Side-chain substitutions in a minibinder against a Moorena phage protein

The target was a phage protein from an unclassified Moorena, and the sequence used may represent a single domain of it.

Target sequence: MDKITQEYIDKILDDSDVEYFEAFGKTVVAVYRLRKNGHVLVGVGACVSPANFDLEIGKKVAREDVSNQLWAREGYLLQEKLKGE

Starting 92-residue minibinder: SLEEEQKEEFEEVKEELEERLQEEIDELDPGDPAAKALREIRKQIKDVEDVDEMLIFLARSFGGAKEDKVQEVVFDLLKIVQELDDKQMAQQ

Folding the sequences together gives this model.
């Protein structure tokens, strides 16, 4: 593999266990445990105000937060692999 | 070894979490339900053995918190542990 794709990231996340928590009527915390290696990533989906809170949007934003973290980690690992070979 | 260094670093961060919890507890009235909840969290984190277990414990503590103050403090602890996890994953 010579580049990361969103499909690759989405498969990792779709295979993960996830739990959601909500706080203050405006924030969703998503805890992903990656089935691939057992590591945990935590994402946050915050709404601008409680009046605009939507649980499904919060879950989506929290997943995007985890996705970005995973992109960064997988990108670093790929760069190290390509540098070494 | 890297594994030994990362374990030692986790124990140092765990001490940091305990100290931060004690500081927050000290700012509250002793009978405050938030202080009681924070004392219980501080007691329980002593038994947590690695970064992944700590992330899960703190995330569950965040979701279960009944007081806004407890939720705020636990979220700050989550951020500290997530930063440690990011650092250690980059070293592997």
């Amino acid at each position: 593999m010579d580049k990361i794709t969103q499909e690759y990231i989405d498969k990792i996340l779709d295979d993960s266990d996830v739990e959601y928590f909500e706080a203050f009527g405006k924030t969703v915390v998503a805890v992903y445990r990656l089935r691939k290696n057992g590591h945990v990533l935590v994402g946050v989906g915050a709404c601008v105000s409680p009046a605009n809170f939507d649980l499904e949007i919060g879950k989506k934003v929290a997943r995007e937060d985890v996705s970005n973290q995973l992109w960064a980690r997988e990108g670093y690992l790929l760069q190290e692999k390509l540098k070494g070979e | 070894s890297l594994e030994e260094e990362q374990k030692e670093e986790f124990e140092e961060v765990k001490e940091e979490l305990e100290e931060r919890l004690q500081e927050e507890i000290d700012e509250l009235d002793p009978g405050d339900p938030a202080a009681k909840a924070l004392r219980e969290i501080r007691k329980q984190i002593k038994d947590v053995e690695d970064v992944d277990e700590m992330l899960i414990f703190l995330a569950r503590s965040f979701g279960g918190a009944k007081e806004d103050k407890v939720q705020e403090v636990v979220f700050d602890l989550l951020k500290i542990v997530q930063e440690l996890d990011d650092k250690q994953m980059a070293q592997q």

The site on the target comprised strands spanning Glu19 to Val44, a loop bearing Phe24, and the helical residues Gln69, Arg73 and Tyr76. All structures and outcomes were computed, and none was measured in the laboratory. Each variant was compared with the baseline, the best design up to that point. The first baseline was the starting design, which could not be placed on the target with confidence.

1. After Phe62→Tyr in binder helix 3 and Gln71→Asn in helix 4, the binder showed a predicted loss in affinity. The substitutions added a ring hydroxyl and shortened an amide side chain, but neither design had a reliable pose from which to explain the loss. The baseline was kept.

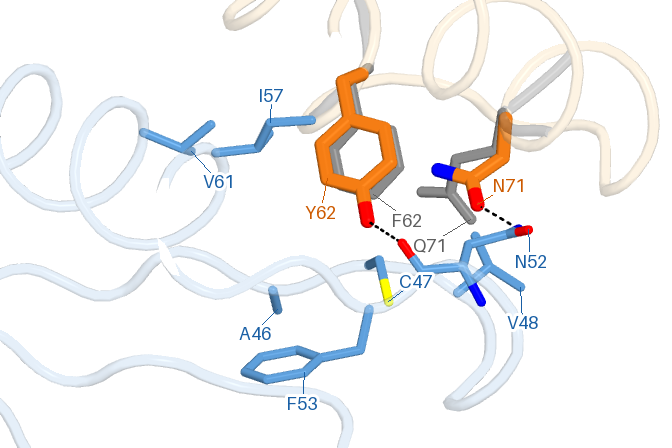
Phe62→Tyr and Gln71→Asn near target Cys47, Val48 and Phe53, with the old binder laid onto the new pose (old side chains gray, new ones orange, target residues blue). These views use one predicted model apiece and draw its polar contacts as dashes; the description keeps to bonds found in a majority of the models.

2. Modelled engagement of the target waned with Asp52→His in helix 3. A carboxylate gave way to a larger, mostly neutral ring, but placement remained too uncertain to implicate any contact. Asp52 was retained.

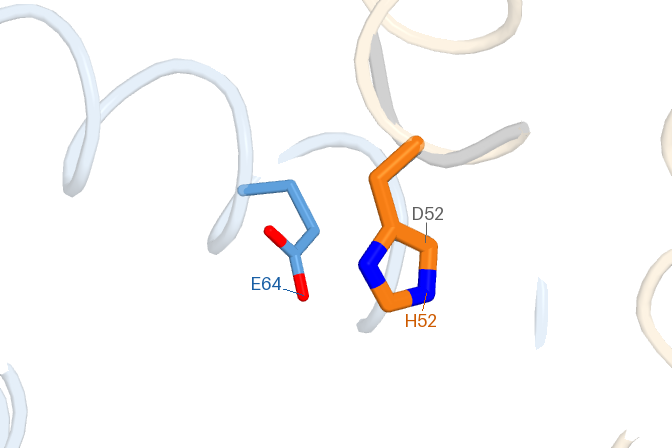
Asp52→His and target Glu64, with the old binder laid onto the new pose.

3. The predicted binding of the Phe75→Trp variant roughly paralleled that of the baseline. Enlarging this aromatic side chain in helix 4 left the pose unresolved, and the substitution was not adopted.

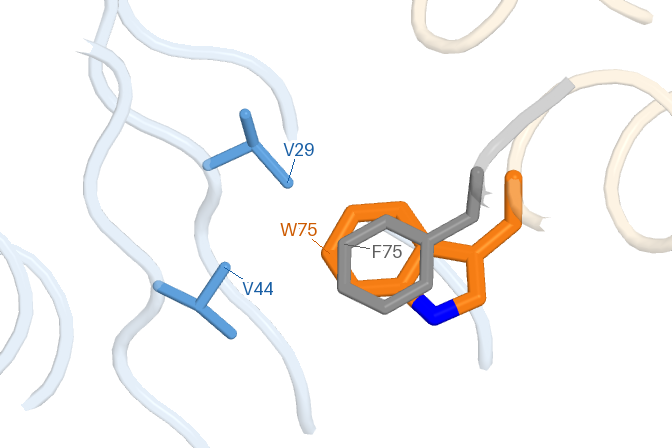
Phe75→Trp with target Val29 and Val44.

4. Phe75→Ile brought a predicted gain in affinity. The binder now had a credible pose, with Ile75 resting against target Val44. A compact aliphatic group probably fitted this valine-rich strand surface better than either aromatic ring. The variant became the baseline.

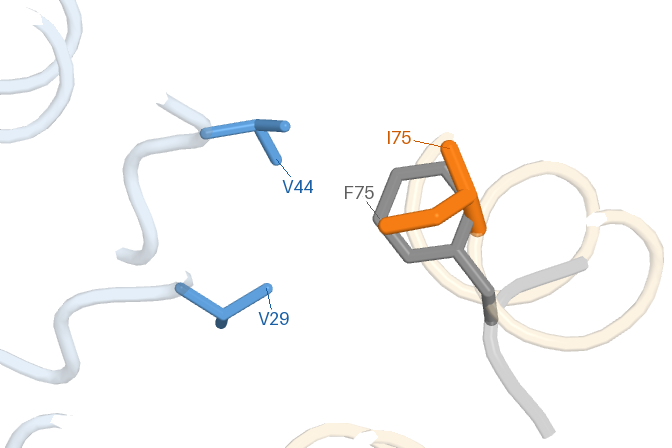
Phe75→Ile with target Val29 and Val44.

5. With Ala59→Asn in helix 3 and Glu67→Asp in the following loop, computed engagement waned sharply. Ala59 had lain against target Phe21, and Glu67 had grazed target Phe24; the variant had no dependable pose. A polar amide may have been ill suited to the nonpolar contact with Phe21, although the two substitutions were not separated. Both were discarded.

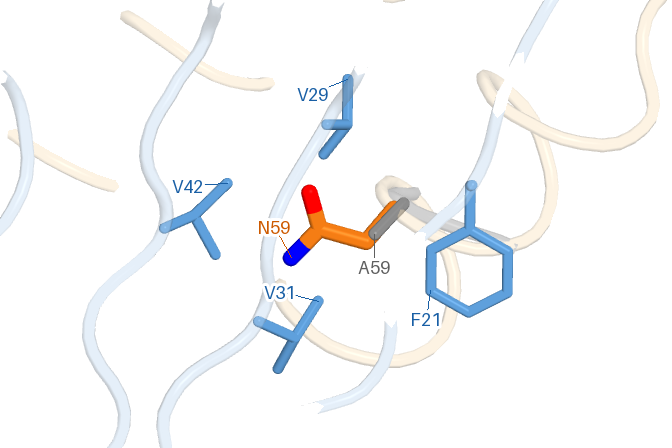
Ala59→Asn with target Phe21, Val29, Val31 and Val42, the variant laid onto the earlier design's pose.

6. The variant combining Gln71→Gly and Ile75→Leu was predicted to outperform the baseline in binding. Gln71 had packed against target Ala23 and Phe24, whereas glycine only brushed Phe24. Leu75 traded the contact with target Val44 for light ones with Thr27 and Val29. Meanwhile, binder Phe62 left target Phe21 and, together with binder Ala65, settled against Phe24. Removing the glutamine side chain may have allowed this repacking, but neither substitution could be credited alone. Both were carried forward.

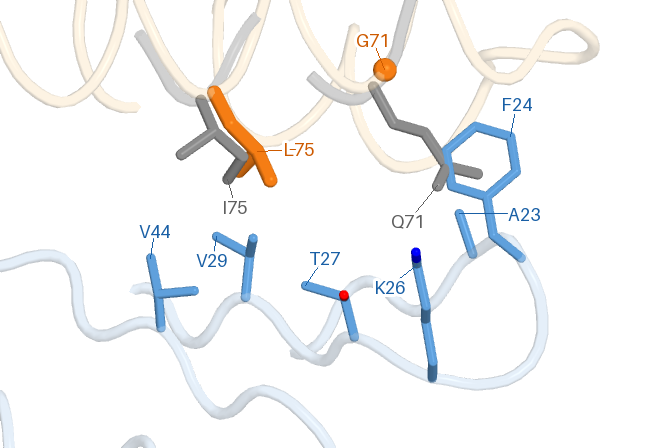
Gln71→Gly and Ile75→Leu with target Ala23, Phe24, Thr27, Val29 and Val44.

7. Ile56→Arg in helix 3 caused a large predicted loss in affinity. Isoleucine had packed against target Val40, while arginine brought its positive charge close to target Arg33. The backbone hydrogen bond between binder Ala90 and target Tyr76 also disappeared. Repulsion and lost hydrophobic packing were the likely causes, and Ile56 stayed.

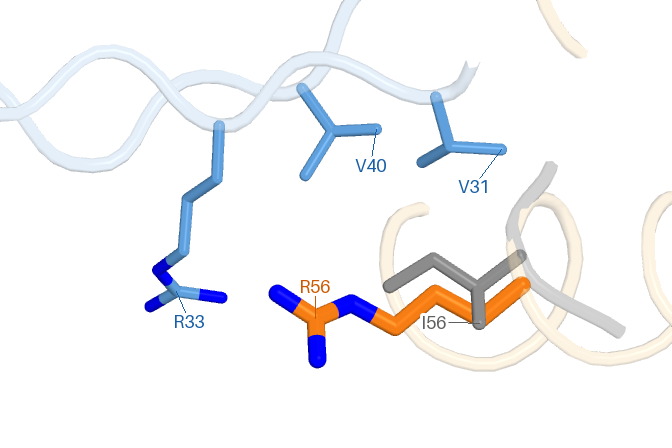
Ile56→Arg with target Val31, Arg33 and Val40.

8. Modelled engagement fell steeply with Leu55→Pro and Phe62→His, both in helix 3. Leu55 had covered target Val40 and Val42, and Phe62 had nestled among target Glu22, Ala23, Phe24, Thr27 and Val29. The variant could not be placed reliably. Proline tends to break helices and histidine is more polar than phenylalanine, so either could have been responsible. Neither was kept.

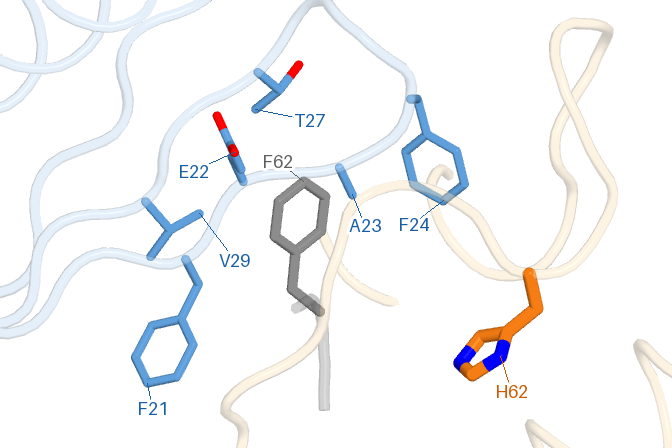
Phe62→His with target Ala23, Phe24, Thr27 and Val29, the variant laid onto the earlier design's pose.

9. The variant carrying Lys69→Ala and Asp86→Arg in helix 4 outperformed the baseline in predicted binding. Binder position 69 had no stable contact before or after. Asp86 had formed a salt bridge with target Arg73, but Arg86 found no steady partner, and the bridge from binder Asp85 to Arg73 was lost too. The contacts did not explain the gain, though they suggested that these bridges were dispensable. The variant became the baseline.

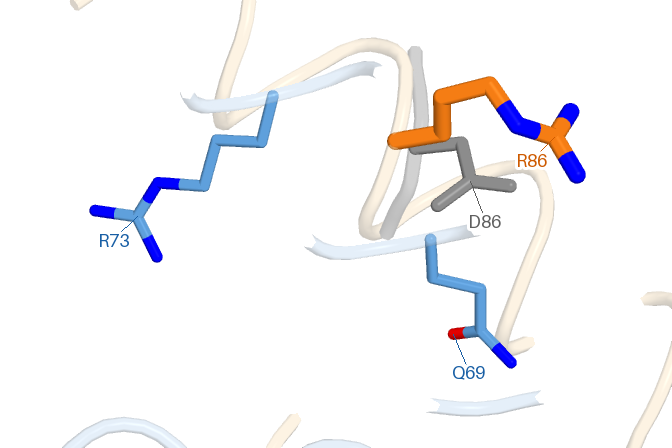
Asp86→Arg with target Gln69 and Arg73.

10. After Asp68→Tyr and Gly71→Tyr in helix 4, the binder showed a large loss in computed affinity. Both original residues had only skimmed target Phe24, and with the tyrosines no reliable pose remained. One or both rings may have crowded the target loop. The baseline was unchanged.

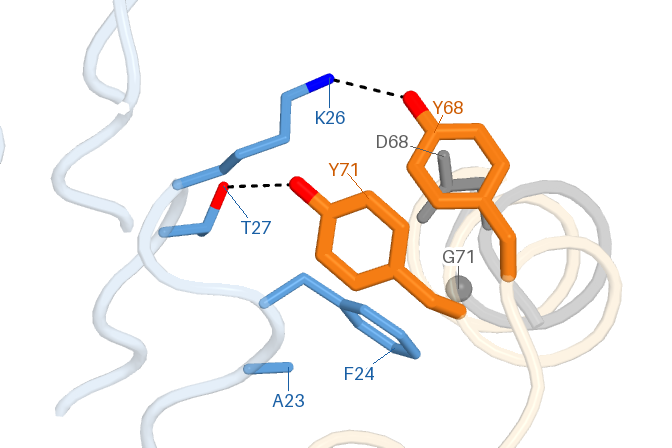
Asp68→Tyr and Gly71→Tyr with target Ala23, Phe24, Lys26 and Thr27.

11. Predicted engagement waned greatly when Asp52→His was made in this baseline. Histidine packed against target Val40 as aspartate had, and binder Asp85 regained its salt bridge with target Arg73. However, binder Leu55 lost contact with Val40, and binder Leu78 with target Val42. The larger ring may have disturbed the seating of both helices on the strand. It was rejected.

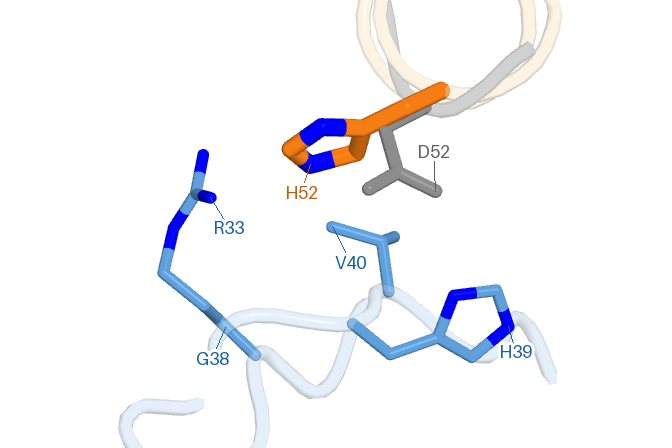
Asp52→His with target Arg33, Gly38, His39 and Val40.

12. The variant with Gln82→Phe and Ala90→Leu in helix 4 was predicted to bind far more weakly than the baseline. Gln82 had hydrogen-bonded to the backbone of target Val42, and the Ala90 backbone to target Tyr76; the variant lacked a trustworthy pose. A phenyl ring cannot replace the amide's bond, but the added bulk at position 90 might also have contributed. Both were dropped.

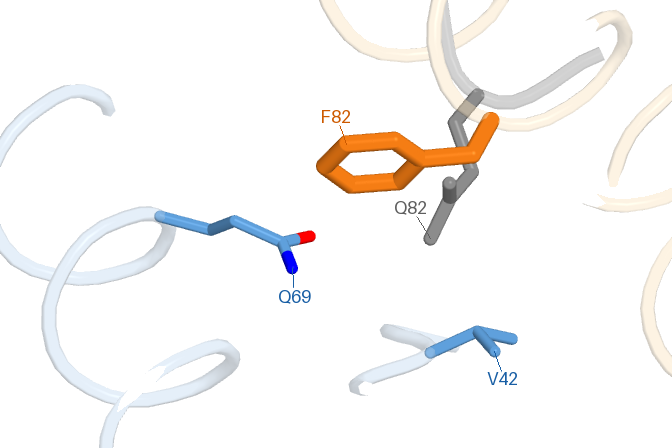
Gln82→Phe with target Val42 and Gln69.

13. Asp68→Glu gave a predicted gain in affinity. Where aspartate had merely grazed target Phe24, glutamate packed against it and formed a salt bridge with target Lys26. The extra methylene apparently supplied both nonpolar surface and the reach to pair the charges. This variant became the baseline.

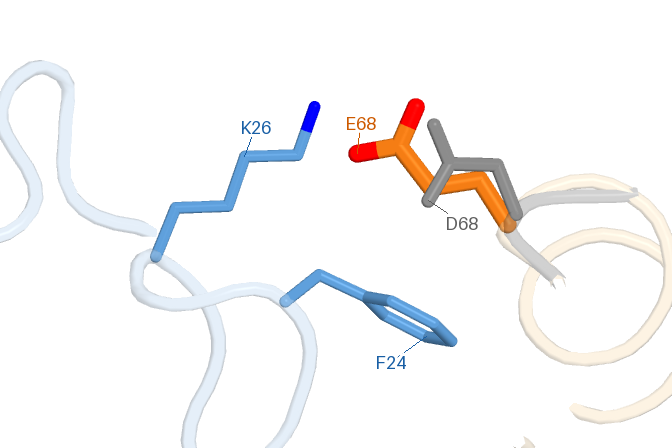
Asp68→Glu with target Phe24 and Lys26.

14. Computed engagement waned when Asp52→His was introduced alongside Glu68. In this baseline, Asp52 both packed against target Val40 and hydrogen-bonded to its backbone. Histidine packed against target His39 and Val40 but lacked the bond. Since it had also fared poorly where that bond was absent, size or charge probably mattered as well. Asp52 was kept.

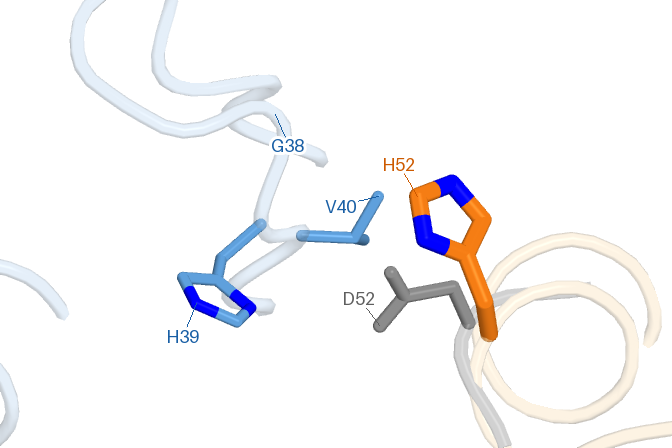
Asp52→His with target Gly38, His39 and Val40.

15. The variant with Val48→Ile, in a binder loop, and Gln82→Asn underperformed the baseline in predicted binding. Position 48 had no lasting target contact in either form, and Asn82 preserved the bond to the target Val42 backbone. Binder Leu78 gained contact with target Val29, but Asp52 lost its bond to target Val40. The shorter amide may have shifted the binder, though an effect of Ile48 could not be excluded. Neither was adopted.

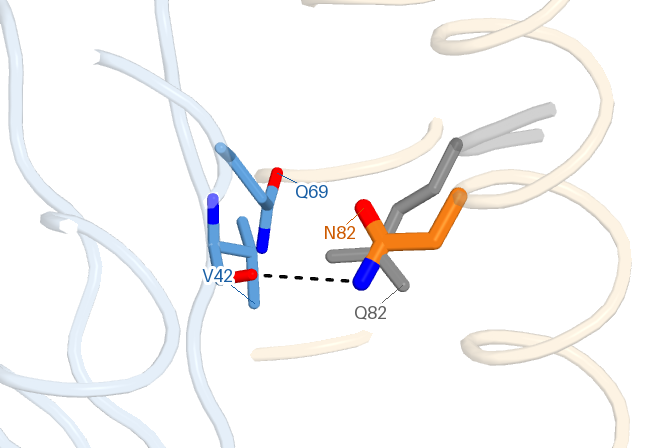
Gln82→Asn with target Val42 and Gln69.

16. Gln82→Tyr produced a large predicted loss in affinity. The baseline's hydrogen bond to the target Val42 backbone gave way to an uncertain pose. Made alone, this substitution suggested that an aromatic ring, even one bearing a hydroxyl, could not stand in for the slender amide. Gln82 was retained.

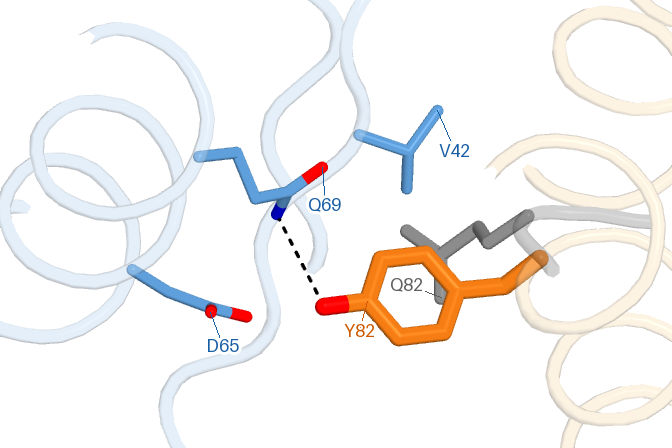
Gln82→Tyr with target Val42, Asp65 and Gln69.

17. Modelled engagement waned with Asp52→His and Gln82→Asn together. His52 packed against target His39 and Val40 without aspartate's backbone bond, while Asn82 kept the bond to target Val42. Binder Leu78 gained target Val29, and binder Leu55 lost Val40. Weaker anchoring around Val40 plausibly contributed, and the baseline stood.

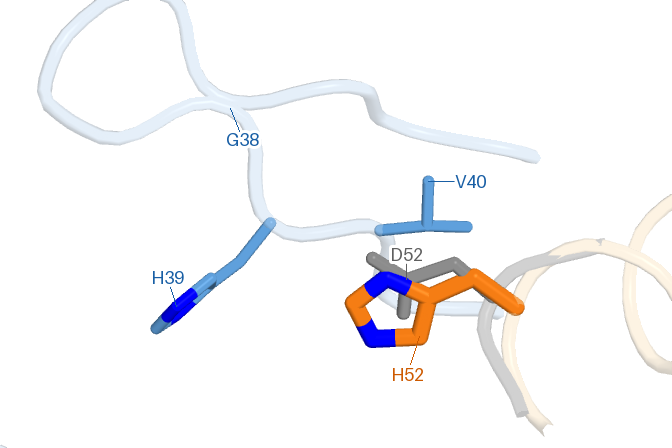
Asp52→His with target Gly38, His39 and Val40.

The best design overall was variant 13, which differed from the start by Asp68→Glu, Lys69→Ala, Gln71→Gly, Phe75→Leu and Asp86→Arg. Its interface was modelled with confidence, and its predicted binding far exceeded that of the starting design.

Final sequence: SLEEEQKEEFEEVKEELEERLQEEIDELDPGDPAAKALREIRKQIKDVEDVDEMLIFLARSFGGAKEEAVGEVVLDLLKIVQELDRKQMAQQ

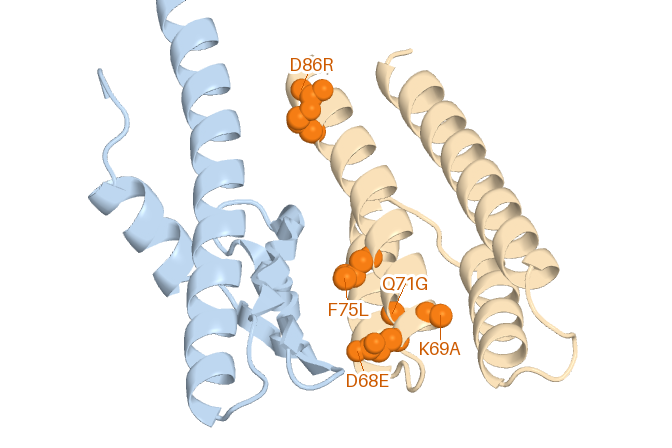
The final complex, with the target pale blue, the binder pale orange and side chains differing from the start as orange spheres.

The predictions favored hydrophobic coverage of the target's strands and loop. Binder Leu55, Ile56 and Leu78 covered target Val40 and Val42, Ala59 met target Phe21, and Phe62 lay among target Ala23, Phe24, Thr27 and Val29, with Ala65 also against Phe24. Designs with a small residue at binder position 71 and an aliphatic one at 75 fared best.

Around this patch, the predictions favored polar side chains of suitable length: Asp52 and Gln82 to bond with the target backbone at Val40 and Val42, and Glu68 to reach target Lys26. Binder Arg60 paired with target Glu19 and packed against Phe21, Met89 rested on target His39 and Arg73, and Ala90 met target Tyr76, although none of these three was varied alone. Salt bridges to Arg73 appeared unnecessary.

The predictions disfavored a positive charge at binder position 56 beside target Arg33, histidine at 52, and aromatic rings at 82. On the weaker evidence of paired substitutions, they also argued against tyrosines at 68 and 71, proline at 55, asparagine at 82, and more polar residues at 59 or 62.